The starting design was a 64-residue minibinder with three helices, set against bacterial methionyl-tRNA formyltransferase. All structures and outcomes here come from computation, and no affinity was measured.

Target sequence: MQPDTGVTYAPRLTSEDGRIDWTQNATTIDRQIRALTPWPGTFTTLEDGTVIKIGGGIPLPGNPIAQQPGTVVDDQLTVACATGCIRLTRLQRPGRGMMEADAFLRGQPLPVGTCLGSPAPDSTP

Starting binder: NNLTFDLSDFSEEELEELKEAFENPEDFEEDMRQLIKEAKSEKSRERFEEYFEMYKKKREEYLQ

A model of the two together, with the target as the first chain:
Amino acid sequence: MQPDTGVTYAPRLTSEDGRIDWTQNATTIDRQIRALTPWPGTFTTLEDGTVIKIGGGIPLPGNPIAQQPGTVVDDQLTVACATGCIRLTRLQRPGRGMMEADAFLRGQPLPVGTCLGSPAPDSTP
Amino acid sequence: NNLTFDLSDFSEEELEELKEAFENPEDFEEDMRQLIKEAKSEKSRERFEEYFEMYKKKREEYLQ
Repeated sequence: MQPDTGVTYAPRLTSEDGRIDWTQNATTIDRQIRALTPWPGTFTTLEDGTVIKIGGGIPLPGNPIAQQPGTVVDDQLTVACATGCIRLTRLQRPGRGMMEADAFLRGQPLPVGTCLGSPAPDSTP
Repeated sequence: NNLTFDLSDFSEEELEELKEAFENPEDFEEDMRQLIKEAKSEKSRERFEEYFEMYKKKREEYLQ
């Protein structure tokens, strides 16, 4: 019996540590997703404030046409970053389980030109 | 919001992801070092360093 199975650890991470900042390089964002999945998770937001958890991505080489960071640039959920782009592969909307991007898009369309990562909620207490 | 790391809250798929990280630590550890290096603030860096130390402890326990 592993004595620490089920033991609660409380590092000082906050949920905001999982917020994706699209003004970073694609490789940085991919590392954040990998390092924080499954716990505490990473997320972005839609323009209406809907929180979307991100469970996986694939950084792609090269830079797409000059796009604002956070912009969806193709029909496979590739998102422009400060440098490079990242194809999101696993996403979760509120109240649903984590799913593959193609299934996610059938329930929540995110067409080319969609901007992710609305400004963070006002951080002033 | 402050978060707690409690293994009883993870699904079987999430536990398998953690086990994979424990069994193949090199990629995870490199990702953590870069995340710490690129942290936006000293406070975030400290929090990620604490998280990395927790991972190392849990991995040692897993390998026993």

The binder's N-terminal loop and first helix lay against the target's Pro38–Trp39–Pro40 loop. Its second helix met the target helix running from Thr28 to Leu36, and its third reached the target's Tyr9 to Asp17, Leu36 and Trp39. Below, replaced residues are always the binder's and their contact partners the target's; the incumbent is the best design at that point.

The first mutant was Ser44→Thr + Glu50→Thr. Ser44 had grazed Asp17, while Glu50 had packed on Pro11 and Arg12, with a salt bridge and a hydrogen bond to the latter. With both replacements present, the predicted hold on the target was about unchanged. Neither threonine made steady contact, so the Arg12 salt bridge appeared dispensable. The starting design remained the incumbent.

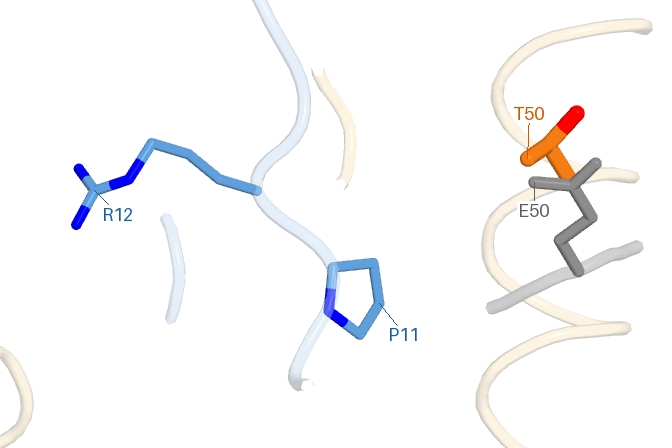
Glu50→Thr beside Pro11 and Arg12, with the old side chain gray, the new one orange and target residues blue. Here and below, any dashes link polar atoms that lie close in one sampled model; the text counts only contacts that most of the models share.

Glu38→Asp + Lys40→Pro altered a hydrogen-bond partner of Thr28 and a salt-bridge partner of Asp21, respectively. The computed affinity came out about even with the incumbent's, and neither was kept. The shorter Asp38 only brushed Gln24 and Thr28, and Pro40 of the binder had no lasting contact. These polar links probably contributed little.

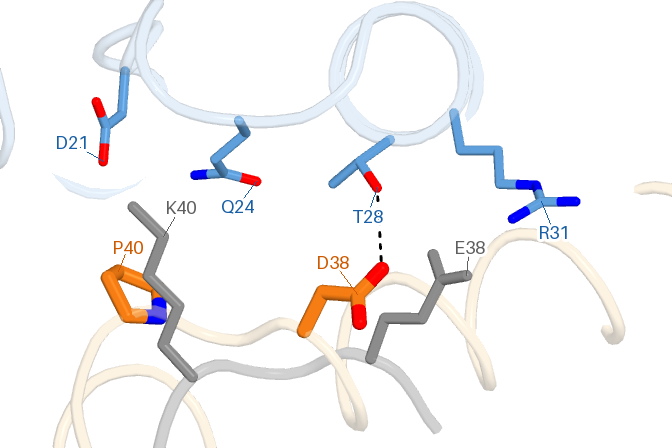
Glu38→Asp + Lys40→Pro near Asp21, Gln24, Thr28 and Arg31.

Next came Ala21→Lys + Phe48→Tyr. Ala21 had made no steady contact, whereas Phe48 had packed on Leu13, Asp17 and Leu36. This mutant was predicted to bind far more readily and became the incumbent. Lys21 hydrogen-bonded to the backbone of Arg34, Ala35 and Thr37, while Tyr48 only skimmed the target. Carbonyls exposed at the end of a helix suit a lysine's positive tip, a plausible source of the gain, although the replacements were not separated.

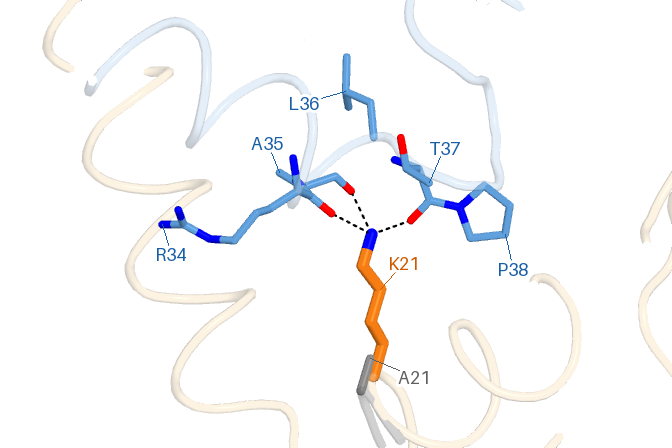
Ala21→Lys beside the target's Arg34 to Pro38.

Phe5→Met changed a loop residue that had rested on Trp39. Following this replacement, the binder was expected to bind about as tightly as the incumbent, which stayed. The pose shifted, but Met5 still packed on Trp39, suggesting that a flexible hydrophobic chain could stand in for the ring.

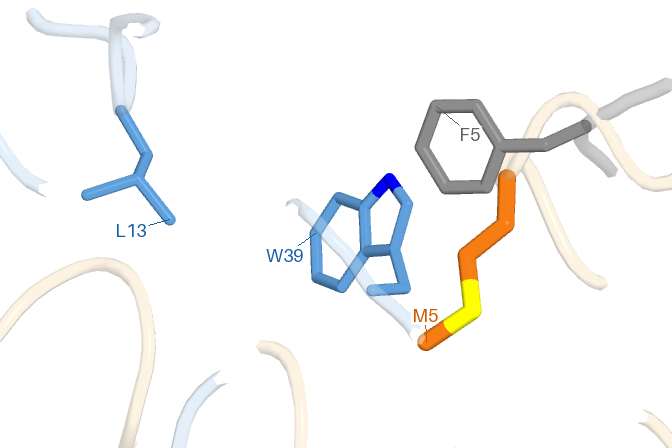
Phe5→Met with Leu13 and Trp39.

In Leu18→Phe + Lys21→Glu, the leucine had packed on Pro38 and the lysine had bonded to the target's backbone. The modelled strength of binding shrank, and the pair was dropped. Phe18 reached both Pro38 and Trp39, but Glu21 scarcely met Arg34 and Thr37, and the binder's Glu13 lost its salt bridge to Arg90. A carboxylate cannot donate hydrogen bonds to carbonyls, which made Glu21 the likelier cause.

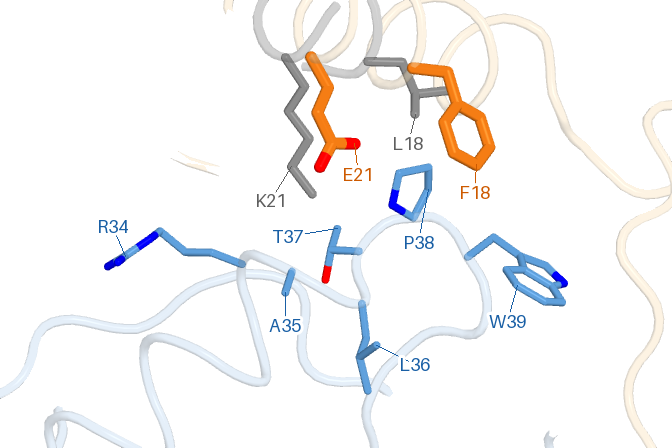
Leu18→Phe + Lys21→Glu along the target's Arg34 to Trp39.

Glu13→Gln + Glu14→Gln neutralized the residues that had paired with Arg90 and packed on Pro38, respectively. The predicted grip held roughly steady, leaving the incumbent in place. Gln13 barely reached Arg90, and Gln14 still lay on Pro38. Neither charge seemed essential.

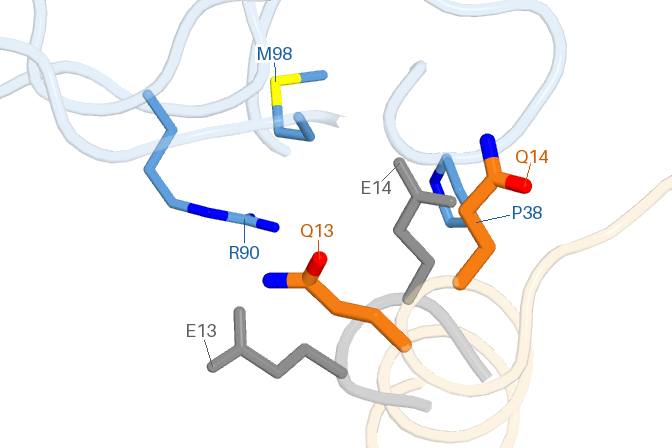
Glu13→Gln + Glu14→Gln near Pro38, Arg90 and Met98.

Met54→Tyr replaced a third-helix residue that packed on Trp39 in the incumbent. Its computed affinity came out ahead, and it was carried forward. Tyr54 packed on both Pro11 and Trp39, and the binder's Glu17 gained contact with Pro38. The broad ring probably covered this nonpolar surface more fully than methionine had.

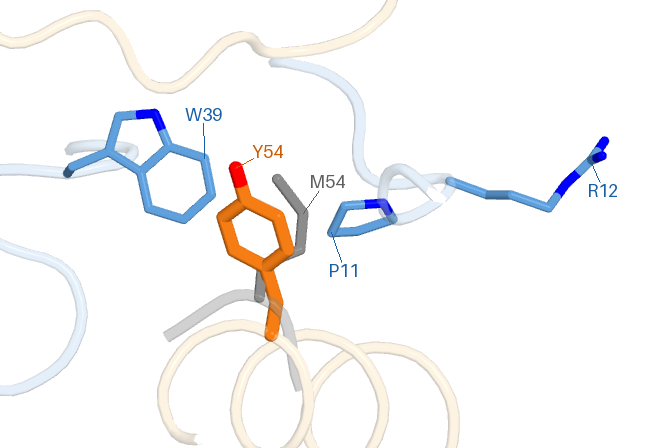
Met54→Tyr with Pro11, Arg12 and Trp39.

Leu3→Glu changed a residue that had packed on Leu13, Thr14, Ser15 and Pro40 and shared a main-chain hydrogen bond with Leu13. The mutant was predicted to bind less readily and was set aside. Glu3 had no stable contact, and neighboring Thr4 lost its backbone hydrogen bond to Trp39. A charge on this largely nonpolar patch may have loosened the loop.

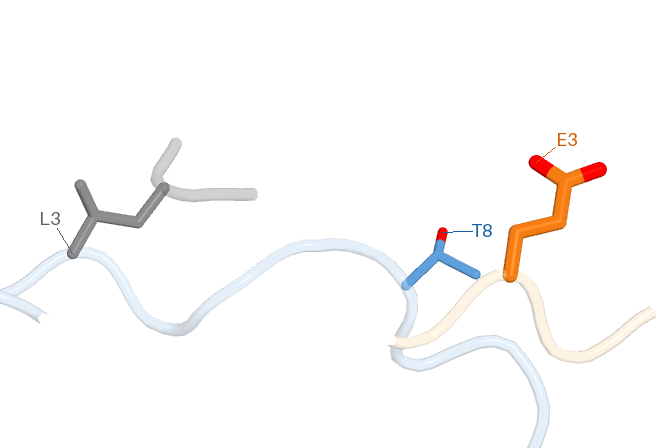
Leu3→Glu with the target's Thr8, the old binder laid onto the new pose.

Leu3→Glu + Phe28→His combined that loop replacement with one at a ring that had packed on Ala35. Following these changes, binding was expected to be far weaker than the incumbent's, and both were discarded. Glu3 only grazed Leu13, and the binder's Thr4 and Tyr51 lost hydrogen bonds to Trp39. His28 still touched Ala35, but as the fall exceeded that of Glu3 alone, the more polar ring probably added a cost.

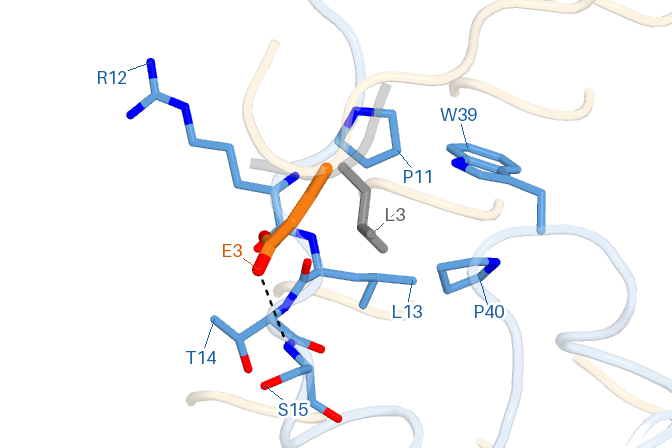
Leu3→Glu amid Pro11 to Ser15, Trp39 and Pro40.

Leu3→Glu + Phe5→Met altered both the leucine lying on Leu13 and the phenylalanine on Trp39. For this mutant the modelled strength of binding persisted, and the incumbent stood. Glu3 lightly touched Ala10, Leu13 and Trp39, Met5 packed on Trp39, and the binder's Lys40 regained its salt bridge to Asp21. Methionine may have helped the loop accommodate glutamate, but the contacts did not clearly explain how.

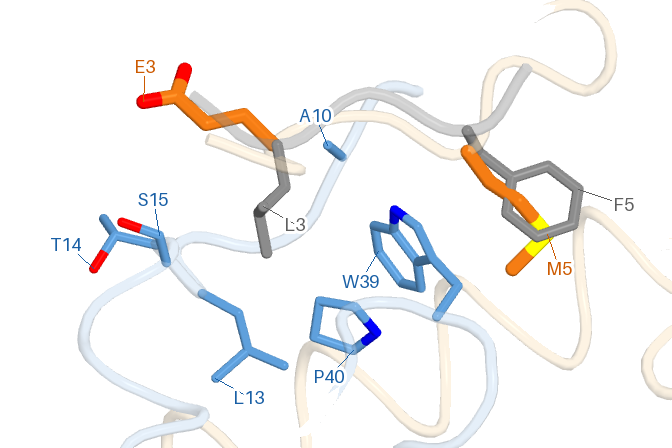
Leu3→Glu + Phe5→Met near Leu13, Thr14, Trp39 and Pro40.

Asn1→Gln + Lys21→Ala changed a terminal residue that had brushed Leu13 to Ser15, along with the lysine at the target's helix end. With these present, the predicted hold loosened, so neither was adopted. Gln1 remained marginal and Ala21 had no steady contact. Loss of the lysine's hydrogen bonds was the simplest explanation.

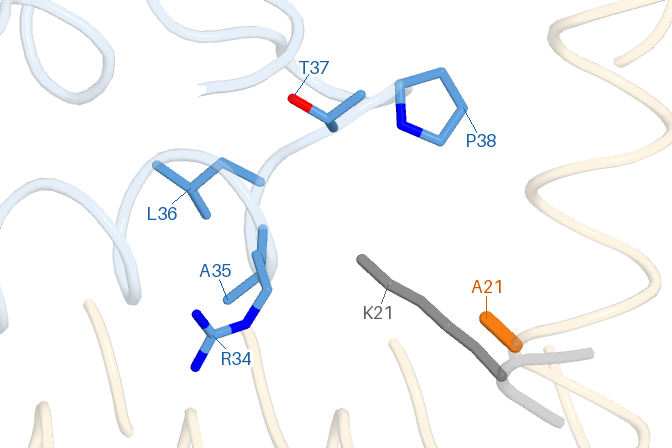
Lys21→Ala opposite the target's Arg34 to Pro38.

Lys40→Asn replaced a residue that barely met Thr23 in the incumbent. The computed affinity came out about level, and lysine stayed. Asn40 only skimmed Asp21, again suggesting a position of little consequence.

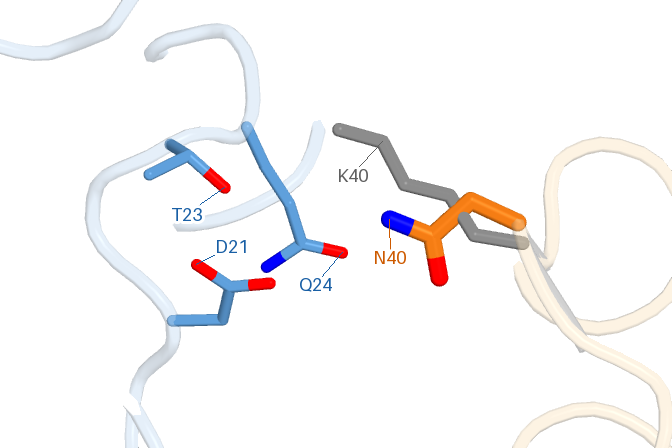
Lys40→Asn near Asp21, Thr23 and Gln24.

Leu3→Ile + Lys21→Arg made conservative changes at the Leu13 contact and at the bonds to the backbone of Arg34, Ala35 and Thr37. The binder was predicted to bind less readily, and the incumbent was retained. Arg21 kept those bonds, while Ile3 packed on Ser15 and Trp39 and lost the main-chain bond to Leu13. Isoleucine's branching near the backbone may have been responsible, though arginine could not be cleared.

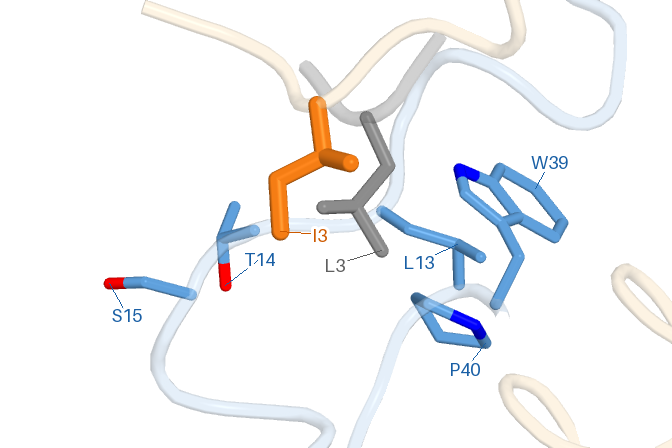
Leu3→Ile with Leu13 to Ser15, Trp39 and Pro40.

Leu3→Trp + Thr4→Asn changed the same leucine and its neighbor, which had a backbone hydrogen bond to Trp39. Afterward the binder was expected to bind about as tightly as the incumbent, and the pair was not kept. Trp3 packed on Leu13, Trp39 and Pro40, and Asn4 preserved the hydrogen bond. The larger nonpolar surface perhaps offset the missing main-chain bond to Leu13.

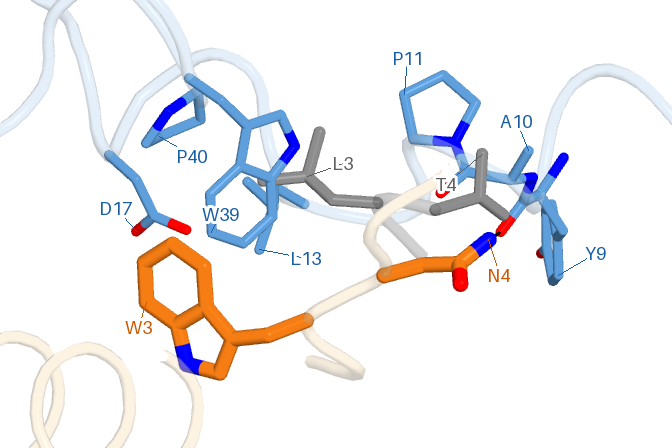
Leu3→Trp + Thr4→Asn near Leu13, Trp39 and Pro40, the old binder laid onto the new pose.

In Phe5→Met + Ser44→Arg, the phenylalanine had packed on Trp39 and the serine had lacked steady contact. The modelled strength of binding grew, making this the incumbent. Met5 stayed on Trp39, while Arg44 was long enough to hydrogen-bond to the backbone of Asp17. That bond plausibly helped, since Met5 alone had been neutral on an earlier incumbent, but arginine was never tested by itself.

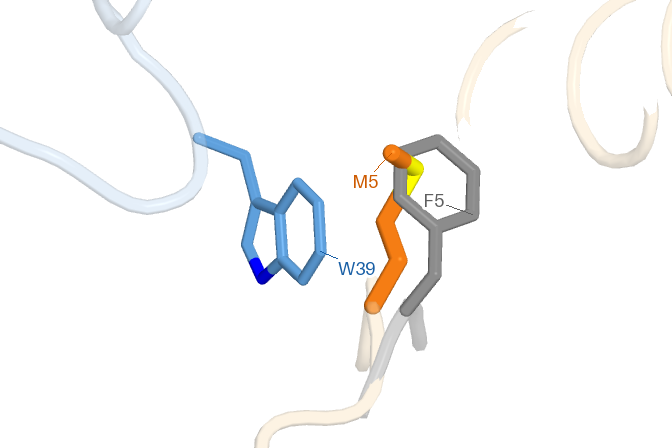
Phe5→Met against Trp39.

Arg47→Glu reversed the charge of a residue that had packed on Asp17 and formed a salt bridge with it. With glutamate present, the predicted hold was about the same, and arginine was kept. Glu47 still packed on Asp17 despite their like charges. The contacts did not explain this tolerance, though solvent may have screened the repulsion.

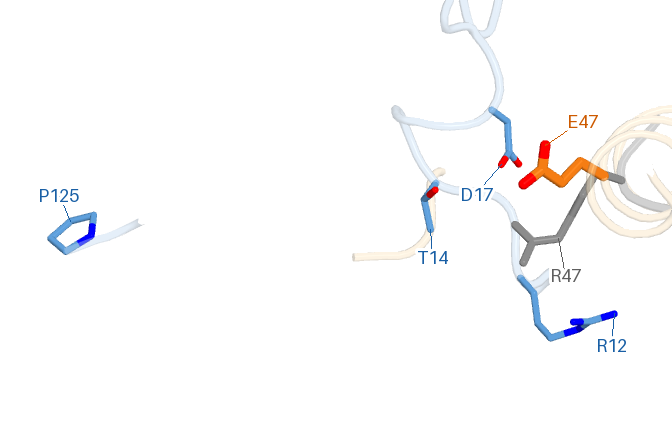
Arg47→Glu near Arg12, Thr14 and Asp17.

The best design overall carried Phe5→Met + Ala21→Lys + Ser44→Arg + Phe48→Tyr + Met54→Tyr. It was predicted to bind far better than the start, with a confidently modelled interface.

Final binder: NNLTMDLSDFSEEELEELKEKFENPEDFEEDMRQLIKEAKSEKRRERYEEYFEYYKKKREEYLQ

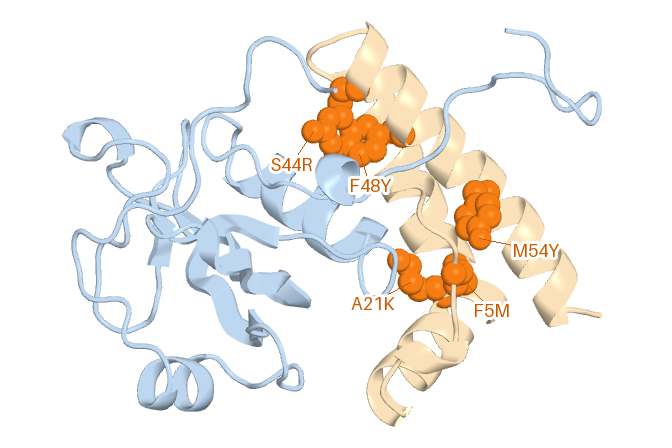
The final complex, with the target pale blue, the binder pale orange and side chains that differ from the start as orange spheres.

The predictions favored nonpolar cover over the target's Leu13 and Pro38–Trp39–Pro40 loop. On the binder, that meant leucine at position 3, with tryptophan tolerated, methionine or phenylalanine at 5, and tyrosine at 54. The binder's Tyr51, Leu35 and Asp31 also stayed in contact but were never varied. The predictions further favored long, positive hydrogen-bond donors facing the target's backbone: lysine at 21 for Arg34, Ala35 and Thr37 and, less certainly, arginine at 44 for Asp17. Salt bridges from binder positions 13, 40, 47 and 50 could be given up at little computed cost. The choices to avoid were glutamate or alanine at 21, glutamate at 3 unless Met5 accompanied it, Ile3 combined with Arg21, and probably histidine in place of Phe28.